Interviewer: How can an antibody grip a mostly helical surface where leucine and methionine sit among aspartates, covering the greasy side chains without stranding the charges away from water? That is the problem posed by this site on UPF0352 protein Ssed_1809, from Gammaproteobacteria.

The target sequence is: MAIQSKYSNTQVESIIAEVSAVLDKHQAPTDLRLMVLGNCVTDLLARKVPQEARAAVAEQFSKALAQSVKG

The starting antibody Fv, numbered sequentially along each chain, is: VH: QVQLVQSGAEVKKPGSSVKVSCKASGYTDTFAAISWVRQAPGQGLEYLGYIMPFSGKANYNDKFKGRVTITADKSTSTAYMELSSLRSEDTAVYYCARSDNFFLPFSLEVWGQGTMVTVSS VL: DVVMTQSPLSLPVTLGQPASISCRSSQSQKSNNIFNGVYWFQQRPGQSPRRLIYKNSNKDSGVPDRFSGSGSGTDFTLKISRVEAEDVGVYYCMQGSFSHVTFGQGTKLEIK

In silico complex, binder last:
Amino acid sequence: MAIQSKYSNTQVESIIAEVSAVLDKHQAPTDLRLMVLGNCVTDLLARKVPQEARAAVAEQFSKALAQSVKG
Amino acid sequence: QVQLVQSGAEVKKPGSSVKVSCKASGYTDTFAAISWVRQAPGQGLEYLGYIMPFSGKANYNDKFKGRVTITADKSTSTAYMELSSLRSEDTAVYYCARSDNFFLPFSLEVWGQGTMVTVSS
Amino acid sequence: DVVMTQSPLSLPVTLGQPASISCRSSQSQKSNNIFNGVYWFQQRPGQSPRRLIYKNSNKDSGVPDRFSGSGSGTDFTLKISRVEAEDVGVYYCMQGSFSHVTFGQGTKLEIK
């Protein structure tokens, strides 16, 4: 049984492509891309997550990332 | 525990160049930025710039842009700072420092022992 | 350009008494900007700098409880609740950001 996301694949893929295109425009090497993306996630959590919950949400995000890159 | 070990003291004439090395030992992370900071005798700390060792991309304090070159050798876990067209005002202790947060290259947790560079005629 | 102004530049303190060092940034640090921060370093005589405080108020592991950092906007403070002989040295604040990394002039703490 497949679980459908609230967002369409087309919407997600389009936004990913636009973000990637910005990084490509700057000819960003891998470490700069990771620096920028890491700070974007950090800023998003700082703006949208109450301070007392930020550590727990960040930990969940980090675990998901680690699982997703196993290959 | 990461340790940063720098090359030895140097005496240079005005107009020459100096290259200082900074070797990371112990735990090493190929993404951690290495920064360079100097301190003239009896003076405060002055930031020179940093390098991202994985890409080899360096970023400089505008004051020193054009005279300072920061490089890295990933295979030896060593960063280098070269300062050209030396003047007597460049006499200082030169420190390397390593960030503990690879999102924030200026988070200078670990410092080398310093390298004295003396520029005299 | 960002200028970090420390005061006082010289701080003679009696053992066991409190000490306070101010650092003022020429540009305001936005309250929700996680990229910018003020860092505090201790440099004992003849030694390399040692980080005490990162991102305004976070104390590094192994730093004694008598040290604390605070501040926001343009004004930042390092406090030592009871000065000990080993605290002699020069203290530097630093603003870290992607555009500027700038040290203050230093505050020399001495036992009188």
């Amino acid at each position: 049984m497949a679980i459908q996301s609230k967002y369409s694949n087309t919407q997600v893929e389009s936004i990913i492509a636009e973000v990637s295109a910005v990084l490509d425009k700057h000819q960003a090497p891998t470490d700069l891309r990771l620096m920028v993306l890491g700070n974007c996630v950090t800023d998003l959590l700082a703006r949208k997550v109450p301070q007392e919950a930020r550590a727990a949400v960040a930990e969940q995000f980090s675990k998901a990332l680690a699982q997703s890159v196993k290959g | 525990q990461v340790q940063l070990v720098q090359s030895g003291a140097e005496v240079k004439k005005p107009g020459s160049s100096v290259k200082v090395s900074c070797k990371a030992s112990g735990y090493t992370d190929t993404f951690a930025a290495i920064s360079w900071v100097r301190q003239a005798p009896g003076q405060g700390l002055e930031y020179l710039g940093y390098i991202m060792p994985f890409s080899g991309k360096a970023n400089y304090n505008d004051k020193f842009k054009g005279r300072v070159t920061i490089t890295a050798d990933k295979s030896t876990s060593t960063a280098y700072m070269e300062l050209s067209s030396l003047r007597s005002e460049d006499t200082a202790v030169y420190y390397c420092a390593r960030s503990d947060n690879f999102f924030l290259p200026f988070s200078l947790e670990v410092w080398g022992q310093g390298t004295m560079v003396t520029v005299s005629s | 350009d960002v200028v970090m102004t420390q005061s006082p530049l010289s701080l003679p303190v009696t053992l066991g008494q409190p000490a306070s060092i101010s650092c003022r940034s020429s540009q305001s640090q936005k309250s929700n900007n996680i990229f910018n921060g003020v860092y505090w370093f201790q440099q004992r005589p003849g030694q390399s700098p040692r980080r005490l405080i990162y991102k305004n108020s976070n104390k590094d592991s192994g730093v004694p409880d008598r040290f604390s950092g605070s501040g926001s906007g343009t004004d930042f403070t390092l406090k030592i609740s009871r000065v000990e002989a080993e605290d002699v040295g020069v203290y530097y604040c630093m603003q870290g950001s992607f555009s500027h990394v700038t040290f203050g002039q230093g505050t020399k703490l001495e036992i009188k």

Designer: All the structures and outcomes here come from computation, with nothing measured in an experiment. Each trial is compared with the template, meaning the best design so far. I call the antibody's residues heavy or light, according to their chain.

Interviewer: What does heavy S55Q do in CDR-H2?

Designer: It is predicted to be strongly deleterious. Heavy Ser55 rests against target Pro29 and hydrogen-bonds to target Asp31, partly through backbone. Glutamine can also form hydrogen bonds, but may be too long for this spacing. The variant has no reliable pose, and serine stays.

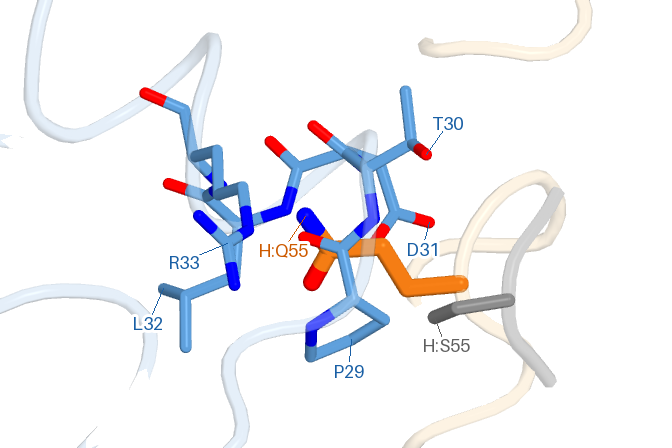
Heavy S55Q is laid onto the earlier pose near target Pro29 and Asp31, with the old side chain gray, the new one orange and target residues blue. Only one of the repeated predictions is pictured each time, with dashes for its possible hydrogen bonds; the text counts only contacts that most of the models share.

Interviewer: And light F98Y, in CDR-L3?

Designer: That substitution ranks worse. Light Phe98 lies against target Met35 and Asn39. An added hydroxyl might crowd that spot or be buried without a partner, though the variant's placement is too uncertain to tell. The template keeps phenylalanine.

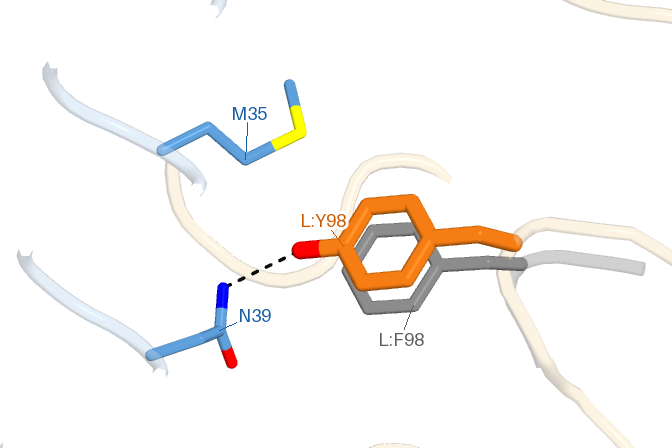
Light F98Y is shown with target Met35 and Asn39.

Interviewer: How does light I34D fare in CDR-L1?

Designer: It is predicted to be neutral. Light Ile34 contacts target Thr42 and Asp43, whereas aspartate makes a backbone hydrogen bond to Asp43. The new bond may offset the lost packing, despite the like charges. With no gain, the substitution is set aside.

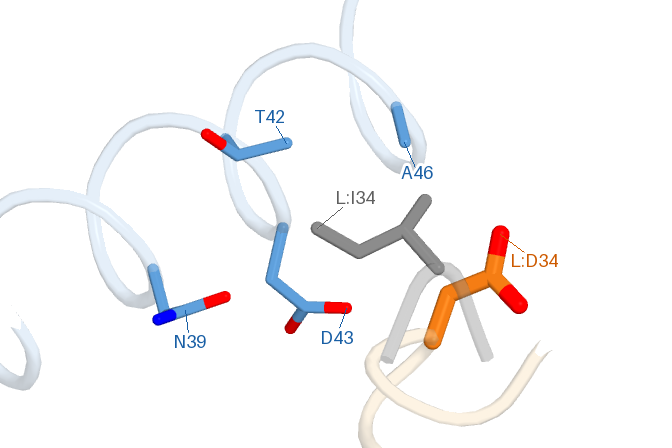
Light I34D appears beside target Asn39, Thr42, Asp43 and Ala46.

Interviewer: What about heavy F31K, in CDR-H1?

Designer: It ranks about the same, so the template stands. Heavy Phe31 leans on target Asp31 and Leu34, while lysine finds no lasting contact, even with an acid nearby. Meanwhile, heavy Phe54 gains a backbone hydrogen bond to target Asp31 and loses touch with target Thr30. That adjustment may compensate for the missing ring.

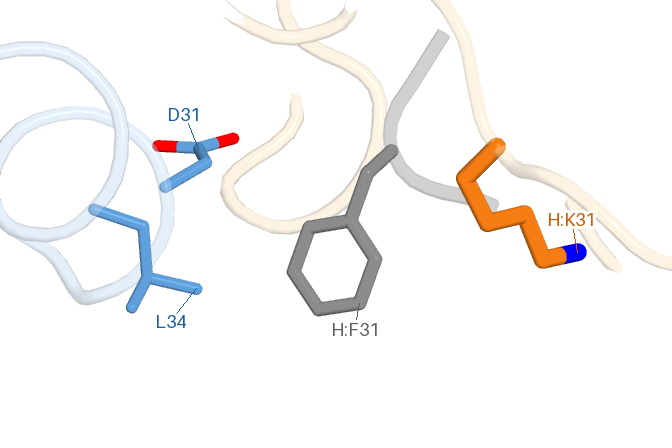
Heavy F31K is drawn with target Asp31 and Leu34.

Interviewer: What happens with heavy M52Y, in CDR-H2?

Designer: It is computed to be highly unfavorable. Heavy Met52 fits against target Asp31 and Met35, and the tyrosine variant cannot be placed with confidence. A flexible methionine can plausibly follow a contour that a broad, rigid ring cannot. Methionine remains.

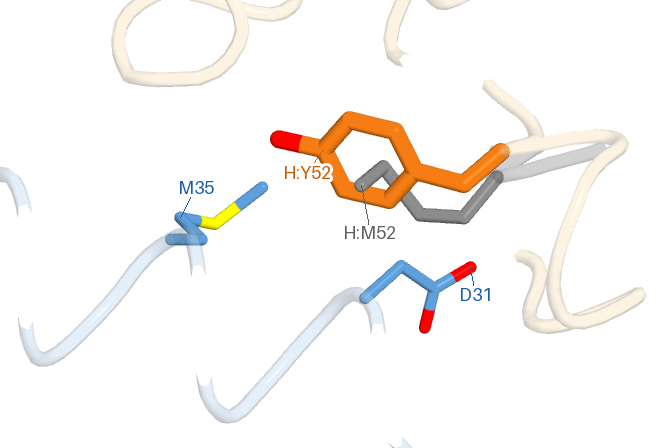
Heavy M52Y is overlaid on the earlier pose beside target Asp31 and Met35.

Interviewer: Suppose heavy M52F comes together with heavy L104N, in CDR-H3?

Designer: The pair is predicted to impair binding and is dropped. Another ring replaces the methionine next to target Asp31 and Met35, while heavy Leu104, which only grazes target Asn39, turns polar. Poor ring fit would agree with the tyrosine result, but the pose is uncertain and either substitution could be responsible.

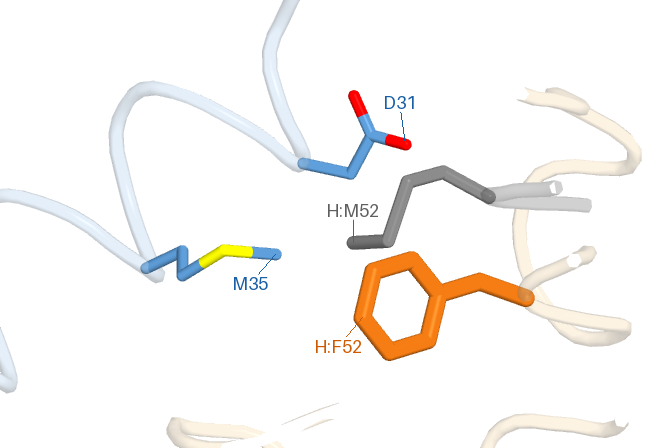
Heavy M52F is shown against target Asp31 and Met35.

Interviewer: How about heavy F106L in CDR-H3, combined with light I34V?

Designer: This trial ranks worse, and neither substitution is kept. Valine shortens the side chain that meets target Thr42 and Asp43. Heavy Phe106 has no stable target contact, although it might support its own loop. Without a dependable pose, the contacts leave the loss unexplained.

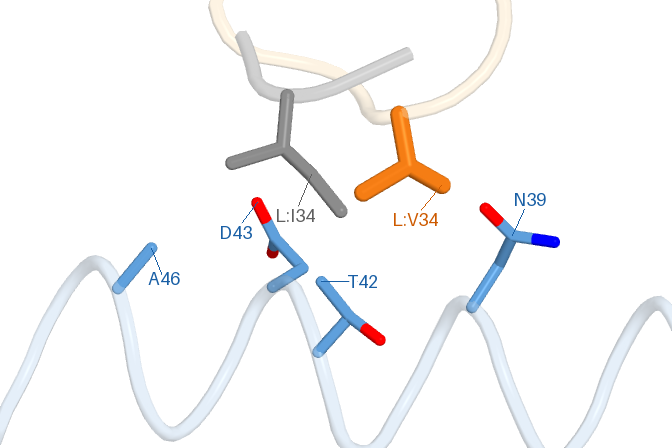
Light I34V is pictured with target Asn39, Thr42, Asp43 and Ala46.

Interviewer: What does light F35R do in CDR-L1?

Designer: It is predicted to improve binding. Light Phe35 sits against target Asn39 and Asp43, offering a nonpolar ring to polar groups. Arginine keeps the packing with Asn39, adds a hydrogen bond to it and forms a salt bridge with Asp43. That chemical match probably explains the gain, and light Arg35 enters the template.

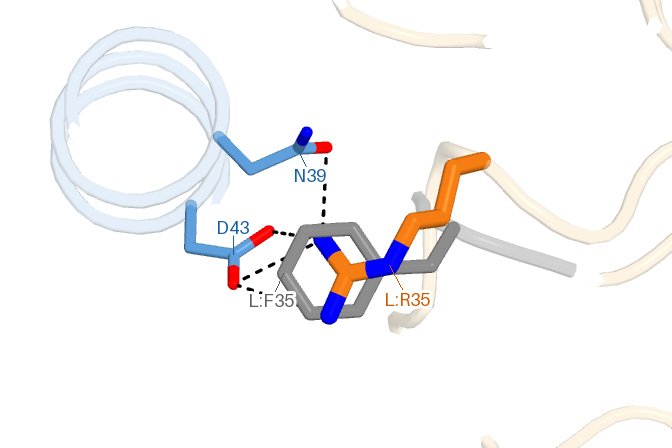
Light F35R appears with target Asn39 and Asp43.

Interviewer: And arginine in CDR-H2, as heavy S55R?

Designer: That is expected to reduce affinity sharply. Serine's close contacts with target Pro29 and Asp31 give way to an unresolved pose, although arginine could in principle pair with the acid. Taken with glutamine, this suggests that small size and hydrogen-bond geometry matter more here than charge. Serine is retained.

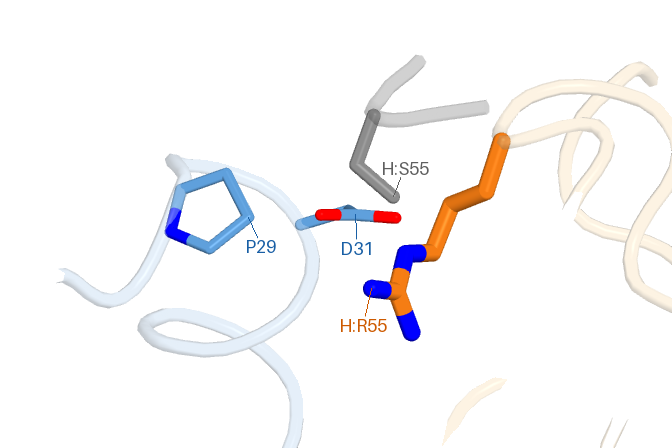
Heavy S55R is drawn beside target Pro29 and Asp31.

Interviewer: Where does heavy F31I rank?

Designer: It ranks worse and is left out. In this template, heavy Phe31 touches target Thr30, Asp31 and Leu34, while isoleucine holds none of them steadily. Lysine also lost its contacts yet was neutral, so lost packing cannot be the whole explanation. The different template, or the adjustment that accompanied lysine, may matter.

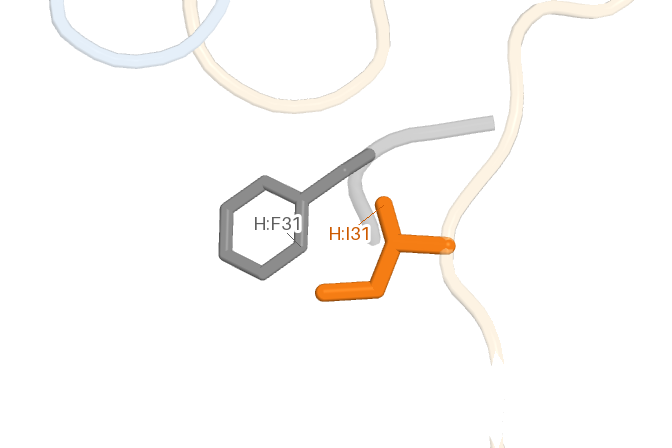
Heavy F31I is shown with the old binder laid onto the new pose and no target residue near enough to draw.

Interviewer: What comes of heavy F31S together with heavy F103N, in CDR-H3?

Designer: The combination is predicted to be severely deleterious, so both phenylalanines stay. Heavy Phe103 covers target Gly38 and makes a backbone hydrogen bond to target Asn39. Glycine leaves room on a helix that a ring can fill. Removing this ring and heavy Phe31 may cost too much packing, but no trustworthy pose emerges and their effects cannot be separated.

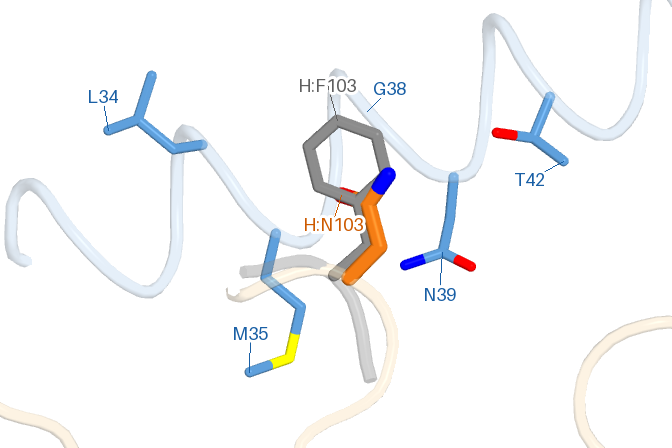
Heavy F103N is pictured among target Leu34, Met35, Gly38, Asn39 and Thr42.

Interviewer: How does heavy F54Y fare in CDR-H2?

Designer: It is computed to be favorable and joins the template. Both rings lie against target Thr30 and Asp31, so the contacts do not explain the gain. A hydroxyl may suit these polar surroundings, but no new hydrogen bond to the target appears.

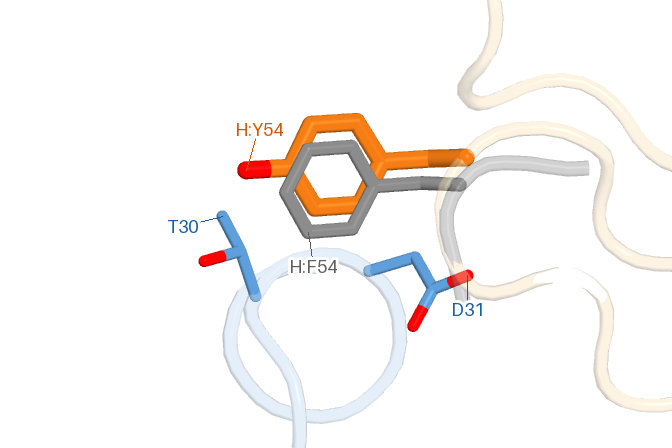
Heavy F54Y is shown next to target Thr30 and Asp31.

Interviewer: In the same loop, what about heavy P53I with heavy K57Y?

Designer: Together they are expected to enhance affinity, and both are carried forward. Neither old residue has a steady target contact in this template. Now heavy Tyr57 meets target Leu32, and heavy Ile53 brushes target Asp31. Heavy Phe102, in CDR-H3, also gains packing against target Asp31 and Met35. In exchange, heavy Tyr54 leaves target Thr30, and light Arg35 loses its hydrogen bond to target Asn39. Broader nonpolar coverage may outweigh those losses, though neither substitution can be credited alone.

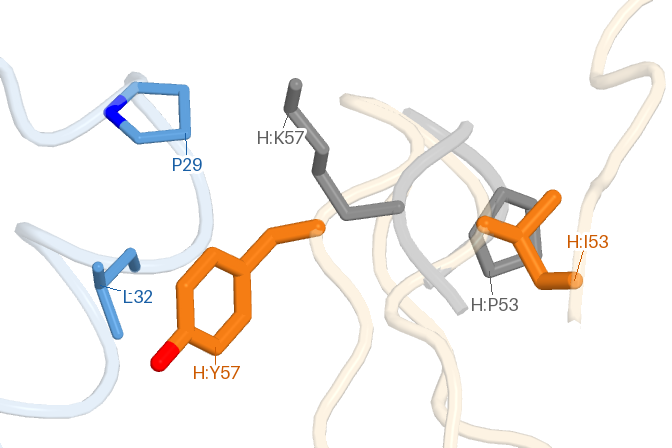
Heavy K57Y and P53I appear with target Pro29 and Leu32.

Interviewer: What follows from heavy F31V plus heavy F102Y?

Designer: That trial ranks far worse, leaving the template unchanged. Heavy Phe31 contacts target Thr30, Asp31 and Leu34, and heavy Phe102 contacts target Asp31, Leu34 and Met35. Shrinking one side chain and adding a hydroxyl to the other could disturb this shared patch. The pose is unreliable, and either change might dominate.

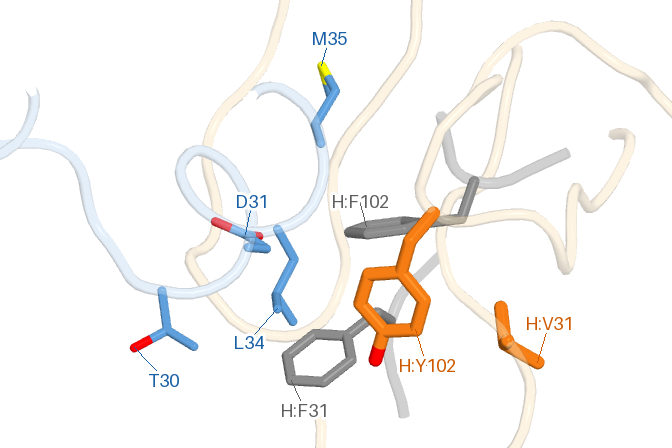
Heavy F102Y and F31V are drawn with target Thr30, Asp31, Leu34 and Met35.

Interviewer: And light I34N?

Designer: Its predicted effect is neutral, and isoleucine stays. Light Ile34 now rests on target Thr42 and Ala46, whereas asparagine only skims target Asp43 and Ala46. Heavy Phe102 also loses contact with target Asp31. As with aspartate earlier, the result suggests that nonpolar packing at this light position is dispensable.

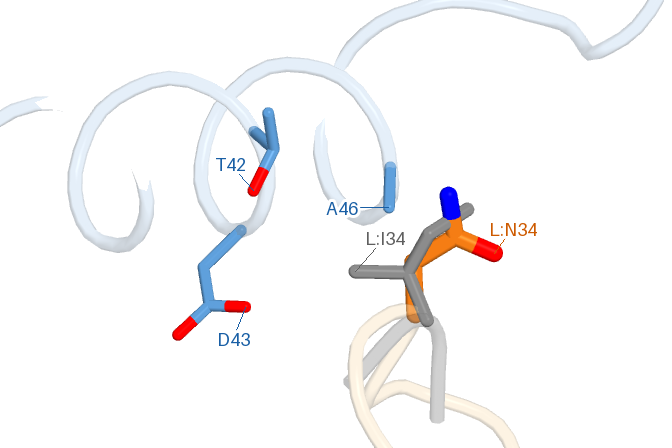
Light I34N is shown beside target Thr42, Asp43 and Ala46.

Interviewer: What do heavy F103E and light I34E do together?

Designer: They are predicted to impair binding greatly and are not adopted. Glutamates replace the ring over target Gly38 and the isoleucine by target Thr42 and Ala46, and the complex cannot be modelled with confidence. Lost packing or repulsion from target Asp43 could contribute. The tolerance for aspartate at light position 34 points toward the heavy substitution, but does not isolate it.

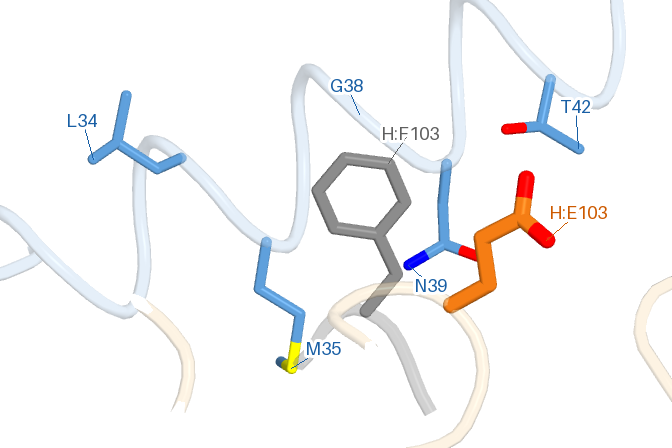
Heavy F103E is superimposed on the earlier pose near target Leu34, Met35, Gly38, Asn39 and Thr42.

Interviewer: Which design ranks best overall?

Designer: The one carrying light F35R with heavy P53I, F54Y and K57Y. It ranks far better than the start, and its interface is predicted with confidence.

Its sequence is: VH: QVQLVQSGAEVKKPGSSVKVSCKASGYTDTFAAISWVRQAPGQGLEYLGYIMIYSGYANYNDKFKGRVTITADKSTSTAYMELSSLRSEDTAVYYCARSDNFFLPFSLEVWGQGTMVTVSS VL: DVVMTQSPLSLPVTLGQPASISCRSSQSQKSNNIRNGVYWFQQRPGQSPRRLIYKNSNKDSGVPDRFSGSGSGTDFTLKISRVEAEDVGVYYCMQGSFSHVTFGQGTKLEIK

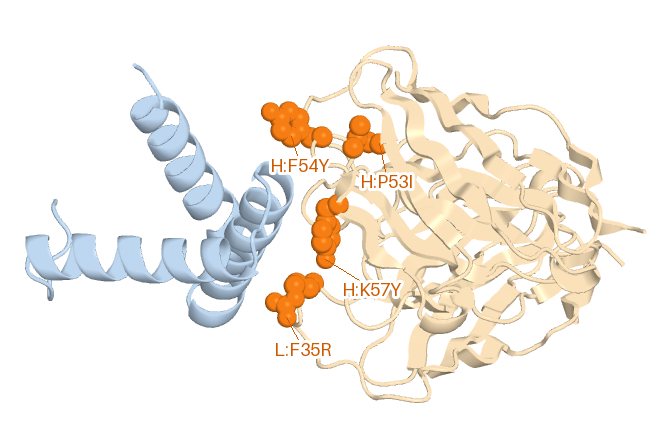
The whole final complex shows the target in pale blue and the binder in pale orange, with side chains that differ from the start as orange spheres.

Interviewer: So what does this target want from a binder?

Designer: The predictions favor nonpolar packing flanked by well-placed partners for the acids. Target Asp31 suits a small hydrogen-bonding residue, heavy Ser55, with heavy Tyr54 alongside. Target Asp43 suits a long, positive side chain, light Arg35.

Between them, flexible heavy Met52 joins heavy Phe102, heavy Pro105 and light Phe98 around target Met35. Other rings extend the coverage: heavy Phe31 at target Leu34, heavy Phe103 at target Gly38, and heavy Tyr57, introduced with heavy Ile53, at target Leu32. Light position 34 tolerates aspartate or asparagine, and heavy position 31 tolerates lysine in the starting design.

The predictions argue against long side chains at heavy 55, tyrosine at heavy 52 or light 98, and isoleucine at heavy 31. They also discourage polar replacements for heavy Phe102 and Phe103, though that evidence comes only from paired substitutions.